The target is a DUF6957 family protein from Moritella, and the sequence used here may be a single domain of it. Its binding site combines a largely nonpolar helical surface with strands and loops that carry polar, charged and aromatic side chains. The binder is a nanobody of 118 residues, numbered sequentially rather than by an antibody scheme. All structures and binding effects described here are computed; none is measured.

Target sequence: MITEIKDWYIVDVYKDKLFEERIGKVLWGIVIHDEQGRFKTGDYVCTSRLLKISPEKREAYTRTGSSYLLHGSGERVGIAHDDLAIISMGVSPSELDCIKNGFD

Starting nanobody: QVQLQESGGGLVQAGGSLRLSCAASGYTSSIRTVGWYRQAPGKEREFVAAILSSGARNYADSVKGRFTISRDNAKNTVYLQMNSLKPEDTAVYYCAALIVTRGITEYWGQGTQVTVSS

Co-folded model of the target and the binder:
């Protein structure tokens, strides 16, 4: 089943703040449409670990079998594993970066 | 200055249901997000579900379609309805709240045990 998202991020998750060892990738974005109705338009998603992602084909898959269609532009960012809980709780990767770097 | 109290845990047969509650007290008007995490023995704490003050929600892939998060603003309480429970859902469930201002402040409850028997 497909969930369509916008304003998406490919999030590389690193073991720690040294950013030397990537331990996985997740997808973060804003829901446009969900075929099964489990999400409403405007919900956010922070996925489980991605199995496959192809920005060129505008698609991504999680290890648990969820499928995502990527609309518009997106970003690729890195976070330490300790910050995964924060984005899972709905703080966007851009917002997290601003807070950590002191941007207003 | 936010206190979180979980309730509703217990023992249930596989296929059964439980409803967890997370009652927030204290300085609750600034809470951006309330969510649930769980931790099974010997495993890392994992995200389950969250609901933002806006009403936006997210679920872990392992619980989508089985769990539903909801909020009663009058009671400052967030609920996790857990249906079609499986033995692998056995864990201590923790309620968490985020306040996002100039920084990020996390508050955690003490946890409630959920045990799903086969």
């Amino acid at each position: 089943m497909i969930t369509e998202i916008k304003d998406w991020y490919i999030v590389d998750v690193y073991k720690d703040k040294l950013f030397e060892e990537r331990i996985g990738k997740v997808l973060w974005g804003i829901v446009i449409h969900d075929e099964q109705g489990r999400f409403k338009t405007g919900d956010y998603v922070c996925t489980s670990r991605l199995l496959k992602i192809s920005p060129e084909k505008r698609e991504a898959y999680t290890r648990t079998g969820s499928s995502y269609l990527l609309h518009g532009s997106g970003e690729r960012v890195g976070i330490a594993h300790d910050d995964l809980a924060i984005i899972s709780m709905g703080v966007s990767p851009s917002e997290l970066d601003c807070i950590k770097n002191g941007f207003d | 200055q936010v206190q979180l109290q979980e309730s509703g845990g217990g023992l249930v047969q596989a296929g059964g249901s439980l409803r967890l509650s997370c009652a927030a007290s204290g300085y609750t008007s600034s809470i951006r997000t309330v969510g649930w995490y769980r931790q099974a023995p010997g495993k890392e704490r994992e995200f389950v579900a969250a609901i933002l003050s806006s009403g936006a929600r997210n679920y872990a892939d392992s619980v989508k379609g089985r769990f539903t998060i909801s909020r009663d603003n009058a009671k400052n309480t967030v609920y996790l309805q857990m249906n079609s429970l499986k033995p692998e859902d056995t864990a201590v469930y923790y309620c968490a709240a985020l306040i996002v201002t100039r920084g990020i402040t996390e508050y955690w409850g003490q946890g409630t045990q959920v045990t799903v028997s086969s």

In the starting model, the binder's Thr33, Tyr37, Ala50 and Leu98 surround the target's Met89, and binder Arg32 forms a salt bridge with target Glu95. CDR2 lies along the target strand bearing Asp43 and Tyr44, while framework residues Asp61 and Lys64 hydrogen-bond to nearby polar side chains. Each candidate makes one substitution in the parent, the best design up to that point.

## Candidate 1: L98F

After L98F, the binder is predicted to lose affinity relative to the parent. Leu98, in CDR3, rests against the target's Met89. Phenylalanine keeps that contact and also reaches Ile86, so the added contact brings no benefit. The rigid ring may fit this space less comfortably than the branched leucine, which is retained.

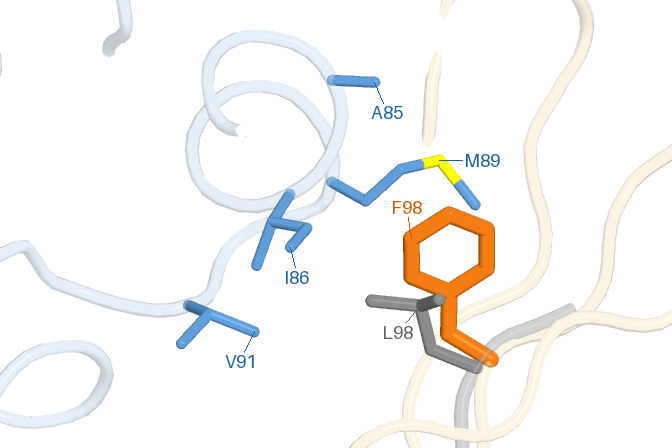
L98F beside target Ala85, Ile86, Met89 and Val91, with the old side chain gray, the new one orange and target residues blue. Throughout, dashed lines are the polar contacts of just the one model drawn; the text counts only contacts that most of the models share.

## Candidate 2: V100L

In the computed comparison, V100L strengthens binding. Val100 of CDR3 only grazes the target's Val91, Glu95 and Ile99. Leucine, longer by one carbon, settles against Val91 and Ile99, and probably helps by burying more of this nonpolar patch. The candidate becomes the parent.

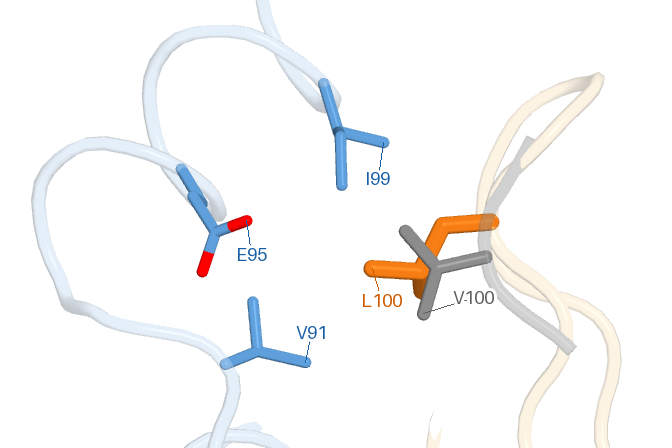
V100L with target Val91, Glu95 and Ile99.

## Candidate 3: G35I

The predicted outcome of G35I is a large loss in engagement of the target. Gly35, in CDR1, lies at the very edge of contact with the target's Met89. With isoleucine here, no reliable bound arrangement emerges. A bulky side chain plausibly takes up room that the methionine needs, and glycine stays.

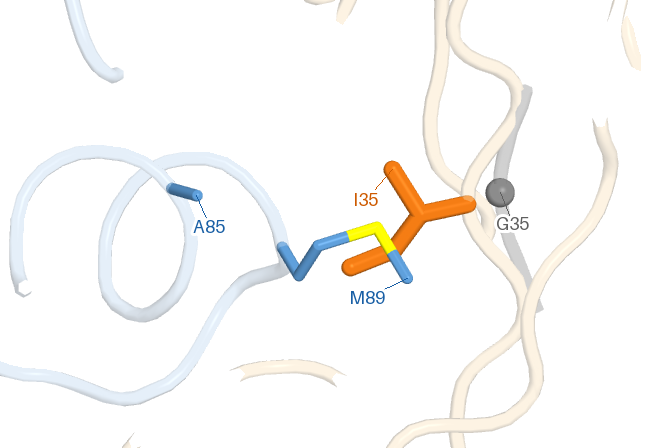
G35I laid onto the parent's pose, with target Ala85 and Met89.

## Candidate 4: R57K

With R57K, the binder's expected affinity is about level with the parent's. Arg57 of CDR2 hydrogen-bonds through its backbone to the target's Asp43 and pairs main chain to main chain with Tyr44, although its charge sits near the like-charged target Lys40. Lysine keeps these bonds and the positive charge without the close approach to Lys40. No net advantage follows, so arginine remains.

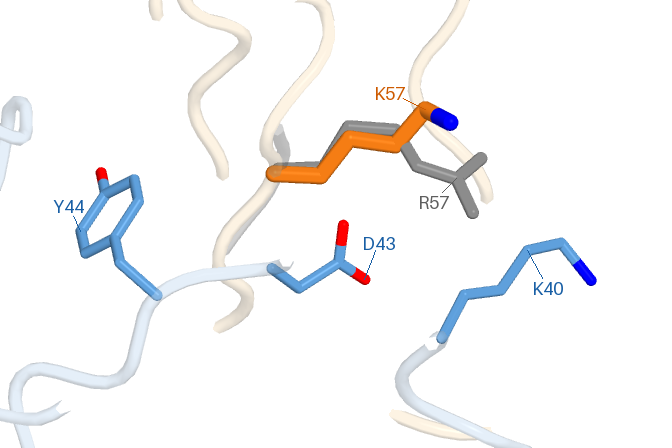
R57K with target Lys40, Asp43 and Tyr44.

## Candidate 5: A50P

A50P is predicted to weaken binding severely. The small side chain of Ala50, in CDR2, touches the target's Met89, whereas the proline variant cannot be placed on the target with confidence. Proline lacks a backbone amide hydrogen and restricts the chain's geometry, so it may distort the strand that supports this contact. Alanine is kept.

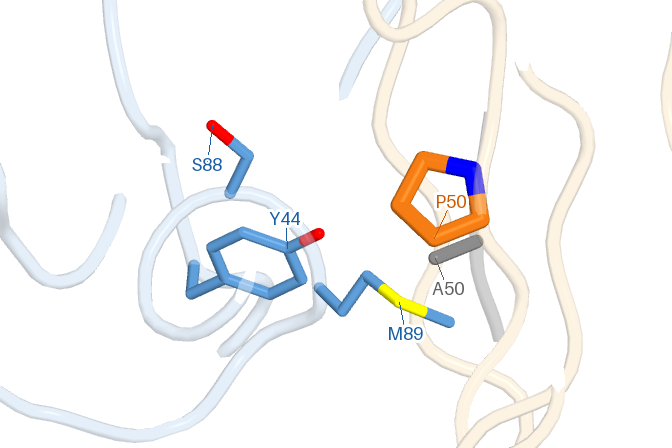
A50P with target Tyr44, Ser88 and Met89.

## Candidate 6: N58M

For N58M, the modelled outcome is a steep decline in binding. Asn58 of CDR2 lies against the target's Tyr44 and Val45, and methionine in its place yields no dependable model of the complex. The longer side chain may be hard to accommodate so close to the target strand. The parent is unchanged.

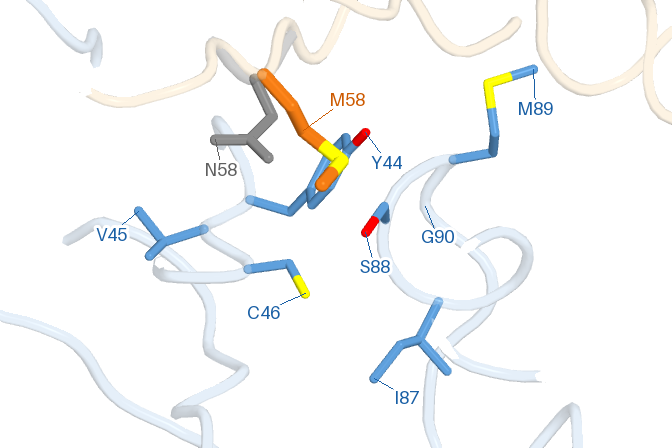
N58M laid onto the parent's pose, with target Tyr44, Val45, Cys46 and Ile87 through Gly90.

## Candidate 7: R57H

After R57H, the binder shows lower predicted affinity than the parent. Histidine keeps the backbone bond to the target's Asp43 and adds both packing and a side-chain hydrogen bond there, but the main-chain pairing with Tyr44 disappears. The new contacts apparently do not make up for that pairing or for the full positive charge that arginine and lysine share. The substitution is dropped.

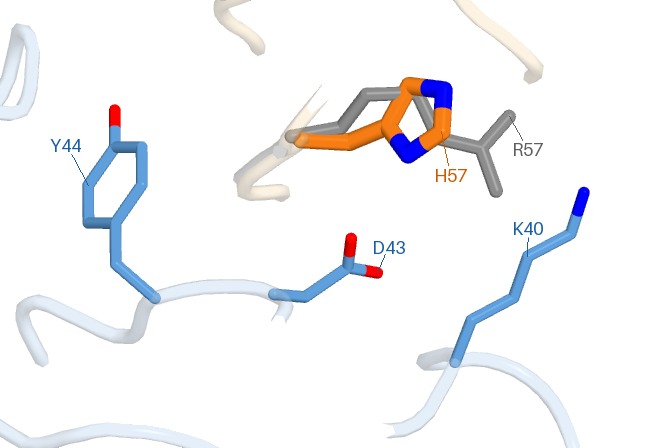
R57H with target Lys40, Asp43 and Tyr44.

## Candidate 8: R57Q

The calculations indicate that R57Q weakens binding. Glutamine is fairly long and polar but neutral, and it retains only the backbone bond to the target's Asp43. Removing the charge near target Lys40 might seem helpful, yet the pairing with Tyr44 is again lost. Arginine stays.

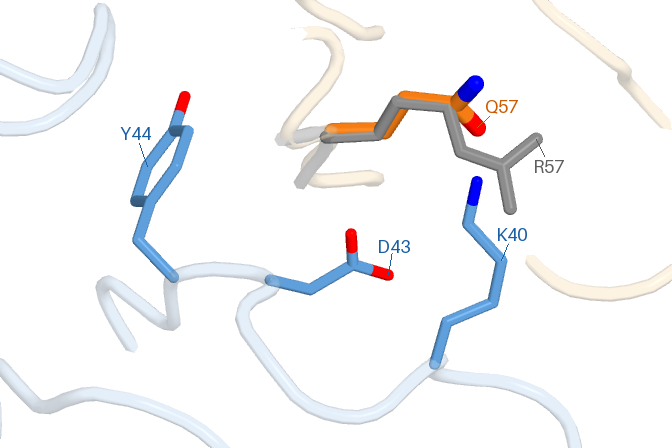
R57Q with target Lys40, Asp43 and Tyr44.

## Candidate 9: R57N

The expected effect of R57N on target engagement is a loss. Like glutamine, the shorter asparagine holds the backbone bond to the target's Asp43 and gives up the one to Tyr44. Neither amide replaces arginine, which suggests that a long, positively charged side chain helps seat this stretch of CDR2. The parent carries on.

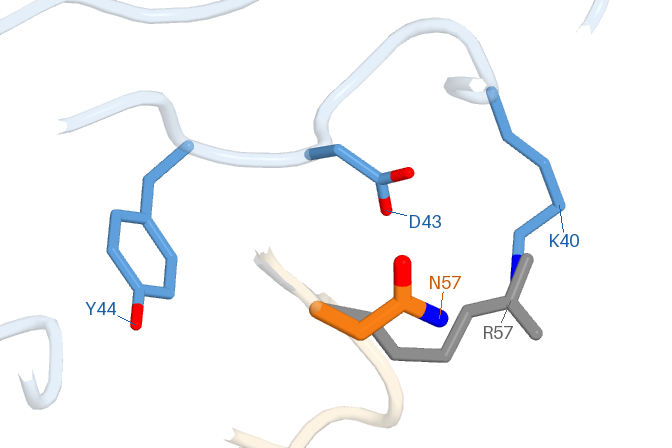
R57N with target Lys40, Asp43 and Tyr44.

## Candidate 10: G35Q

With G35Q, predicted affinity falls far below the parent's. The slight contact between the binder's Gly35 and the target's Met89 gives way to a complex with no well-defined orientation. Glutamine is more polar and flexible than isoleucine but fares similarly, pointing to size as the likely difficulty. Glycine is retained.

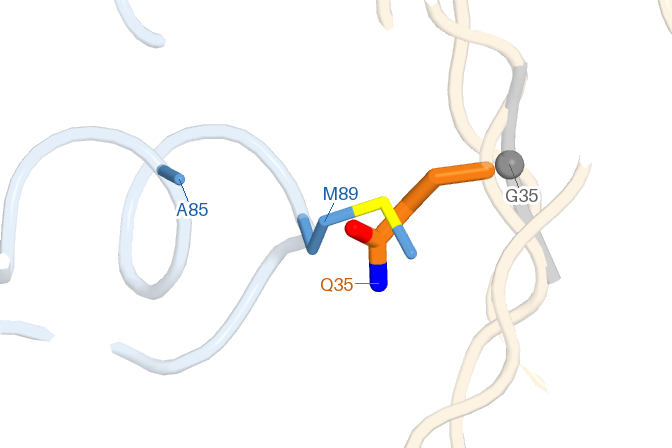
G35Q laid onto the parent's pose, with target Ala85 and Met89.

## Candidate 11: Y59H

Y59H is predicted to leave binding essentially unchanged. Tyr59 of CDR2 merely brushes the target's Arg38 and Phe39, and histidine makes no consistent contact at all. The binder's Lys64 also loses its hydrogen bond to target Ser66. These interactions seem to contribute little in this parent, which keeps its tyrosine.

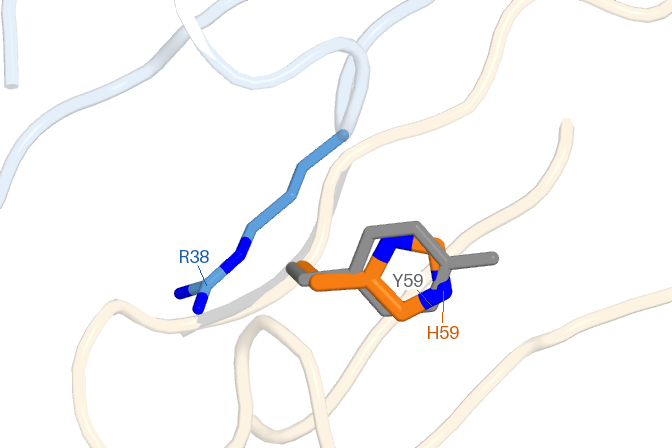
Y59H with target Arg38.

## Candidate 12: N58G

The computed outcome of N58G is an improvement in binding. Glycine surrenders the asparagine's packing against target Tyr44 and Val45, leaving only a light touch on Tyr44. Elsewhere, however, the binder's Phe47 gains contact with Met89, its Arg57 forms a salt bridge with Asp43, and its Tyr59 meets Phe39.

Removing the side chain probably lets the neighboring residues settle more snugly, a reading consistent with the poor result for methionine. This candidate becomes the parent.

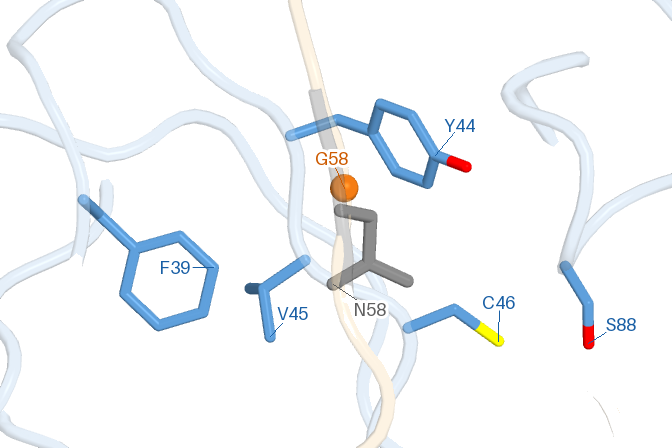
N58G with target Phe39, Tyr44, Val45, Cys46 and Ser88.

## Candidate 13: L98W

After L98W, the binder is expected to have much less affinity than the parent. Leu98 sits against the target's Met89, and tryptophan in its place leaves the binding mode unresolved. Together with the milder loss for phenylalanine, this suggests a space that tolerates aromatic rings poorly, especially large ones. Leucine stays.

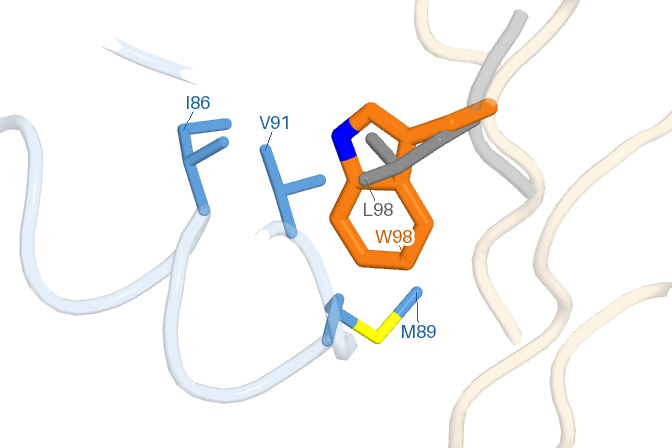
L98W laid onto the parent's pose, with target Ile86, Met89 and Val91.

## Candidate 14: G35S

In the modelling, G35S sharply weakens binding. Even serine, placed where glycine just reaches the target's Met89, prevents a credible bound structure from emerging. The position may have no room for a side chain, or may depend on glycine's backbone freedom; the contacts cannot distinguish the two. Glycine remains.

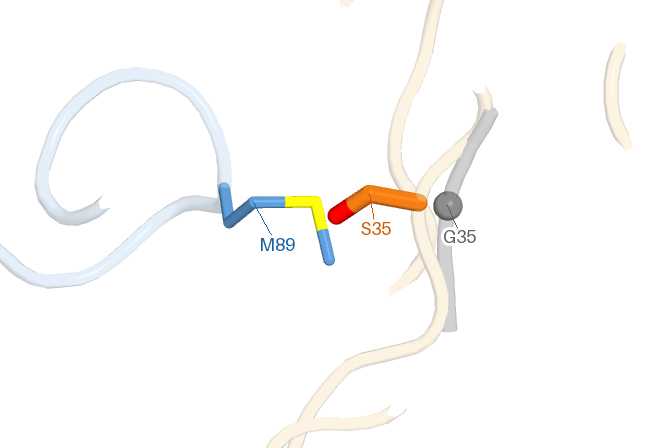
G35S laid onto the parent's pose, with target Met89.

## Candidate 15: Y59F

The predicted result of Y59F is better engagement of the target. In this parent, Tyr59 rests on the target's Phe39. Phenylalanine preserves that aromatic contact, while the binder's Arg57 gains packing against Asp43. Removing the hydroxyl may ease burial of the ring, though the contacts explain the gain only in part. The substitution is carried forward.

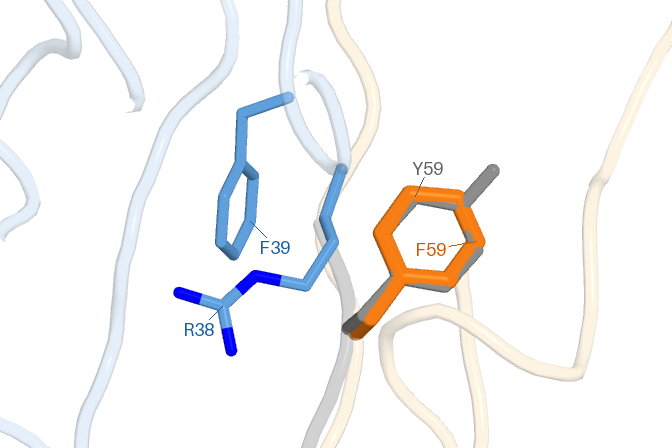
Y59F with target Arg38 and Phe39.

## Candidate 16: R57S

With R57S, modelled affinity drops far below the parent's. Arg57 by now packs against the target's Lys40 and Asp43 and forms a salt bridge with the latter, in addition to its backbone bonds to Asp43 and Tyr44. The serine variant gives no trustworthy complex, presumably because it offers neither the reach nor the charge. Arginine is kept.

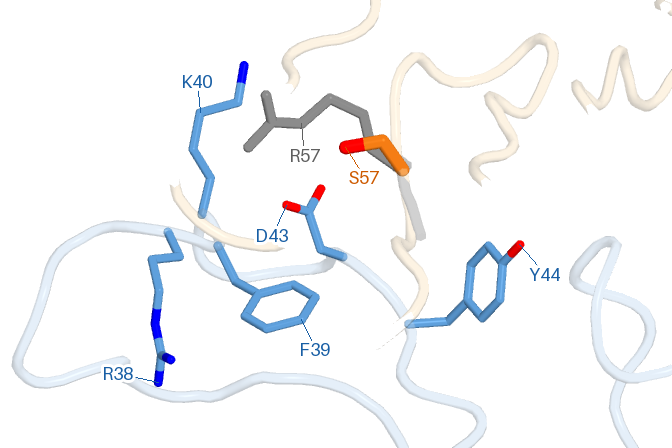
R57S laid onto the parent's pose, with target Arg38, Phe39, Lys40, Asp43 and Tyr44.

## The resulting design

The best design is candidate 15, which combines V100L, N58G and Y59F. It is predicted to bind far better than the starting nanobody, and its interface is modelled with confidence.

Final nanobody: QVQLQESGGGLVQAGGSLRLSCAASGYTSSIRTVGWYRQAPGKEREFVAAILSSGARGFADSVKGRFTISRDNAKNTVYLQMNSLKPEDTAVYYCAALILTRGITEYWGQGTQVTVSS

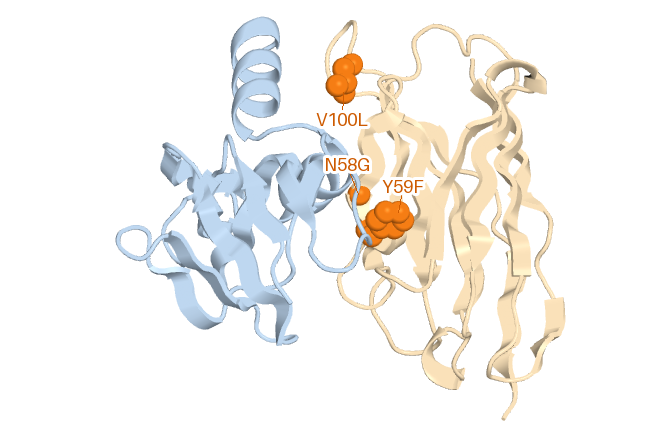
The whole final complex, with the target pale blue, the binder pale orange and the side chains that differ from the start as orange spheres.

## What the target asks of a binder

The predictions favor a close-fitting nonpolar cradle for the target's Met89, formed by the binder's Thr33, Tyr37, Phe47, Ala50 and Leu98, with glycine at position 35. Beside it, aliphatic CDR3 side chains cover the helical surface: Leu100 reaches target Val91 and Ile99, and Ile104 meets Ile86 and Ile99.

Along the target strand, the models prefer a long, positively charged residue at binder position 57 facing Asp43, glycine at 58, and phenylalanine at 59 against Phe39. Arginine is the choice at 57, with lysine matching it in an earlier parent. Polar contacts complete the modelled interface, though their positions are not varied here: binder Arg32 with Glu95, Asp61 with Ser48 and Thr64, and Lys64 with Ser66 and Tyr68.

The predictions argue against adding a side chain at binder position 35, proline at 50, neutral residues at 57, methionine at 58 and aromatic rings at 98. They favor extra bulk where it completes a loose nonpolar contact, as at 100, and less bulk where that appears to let neighbors fit, as at 58.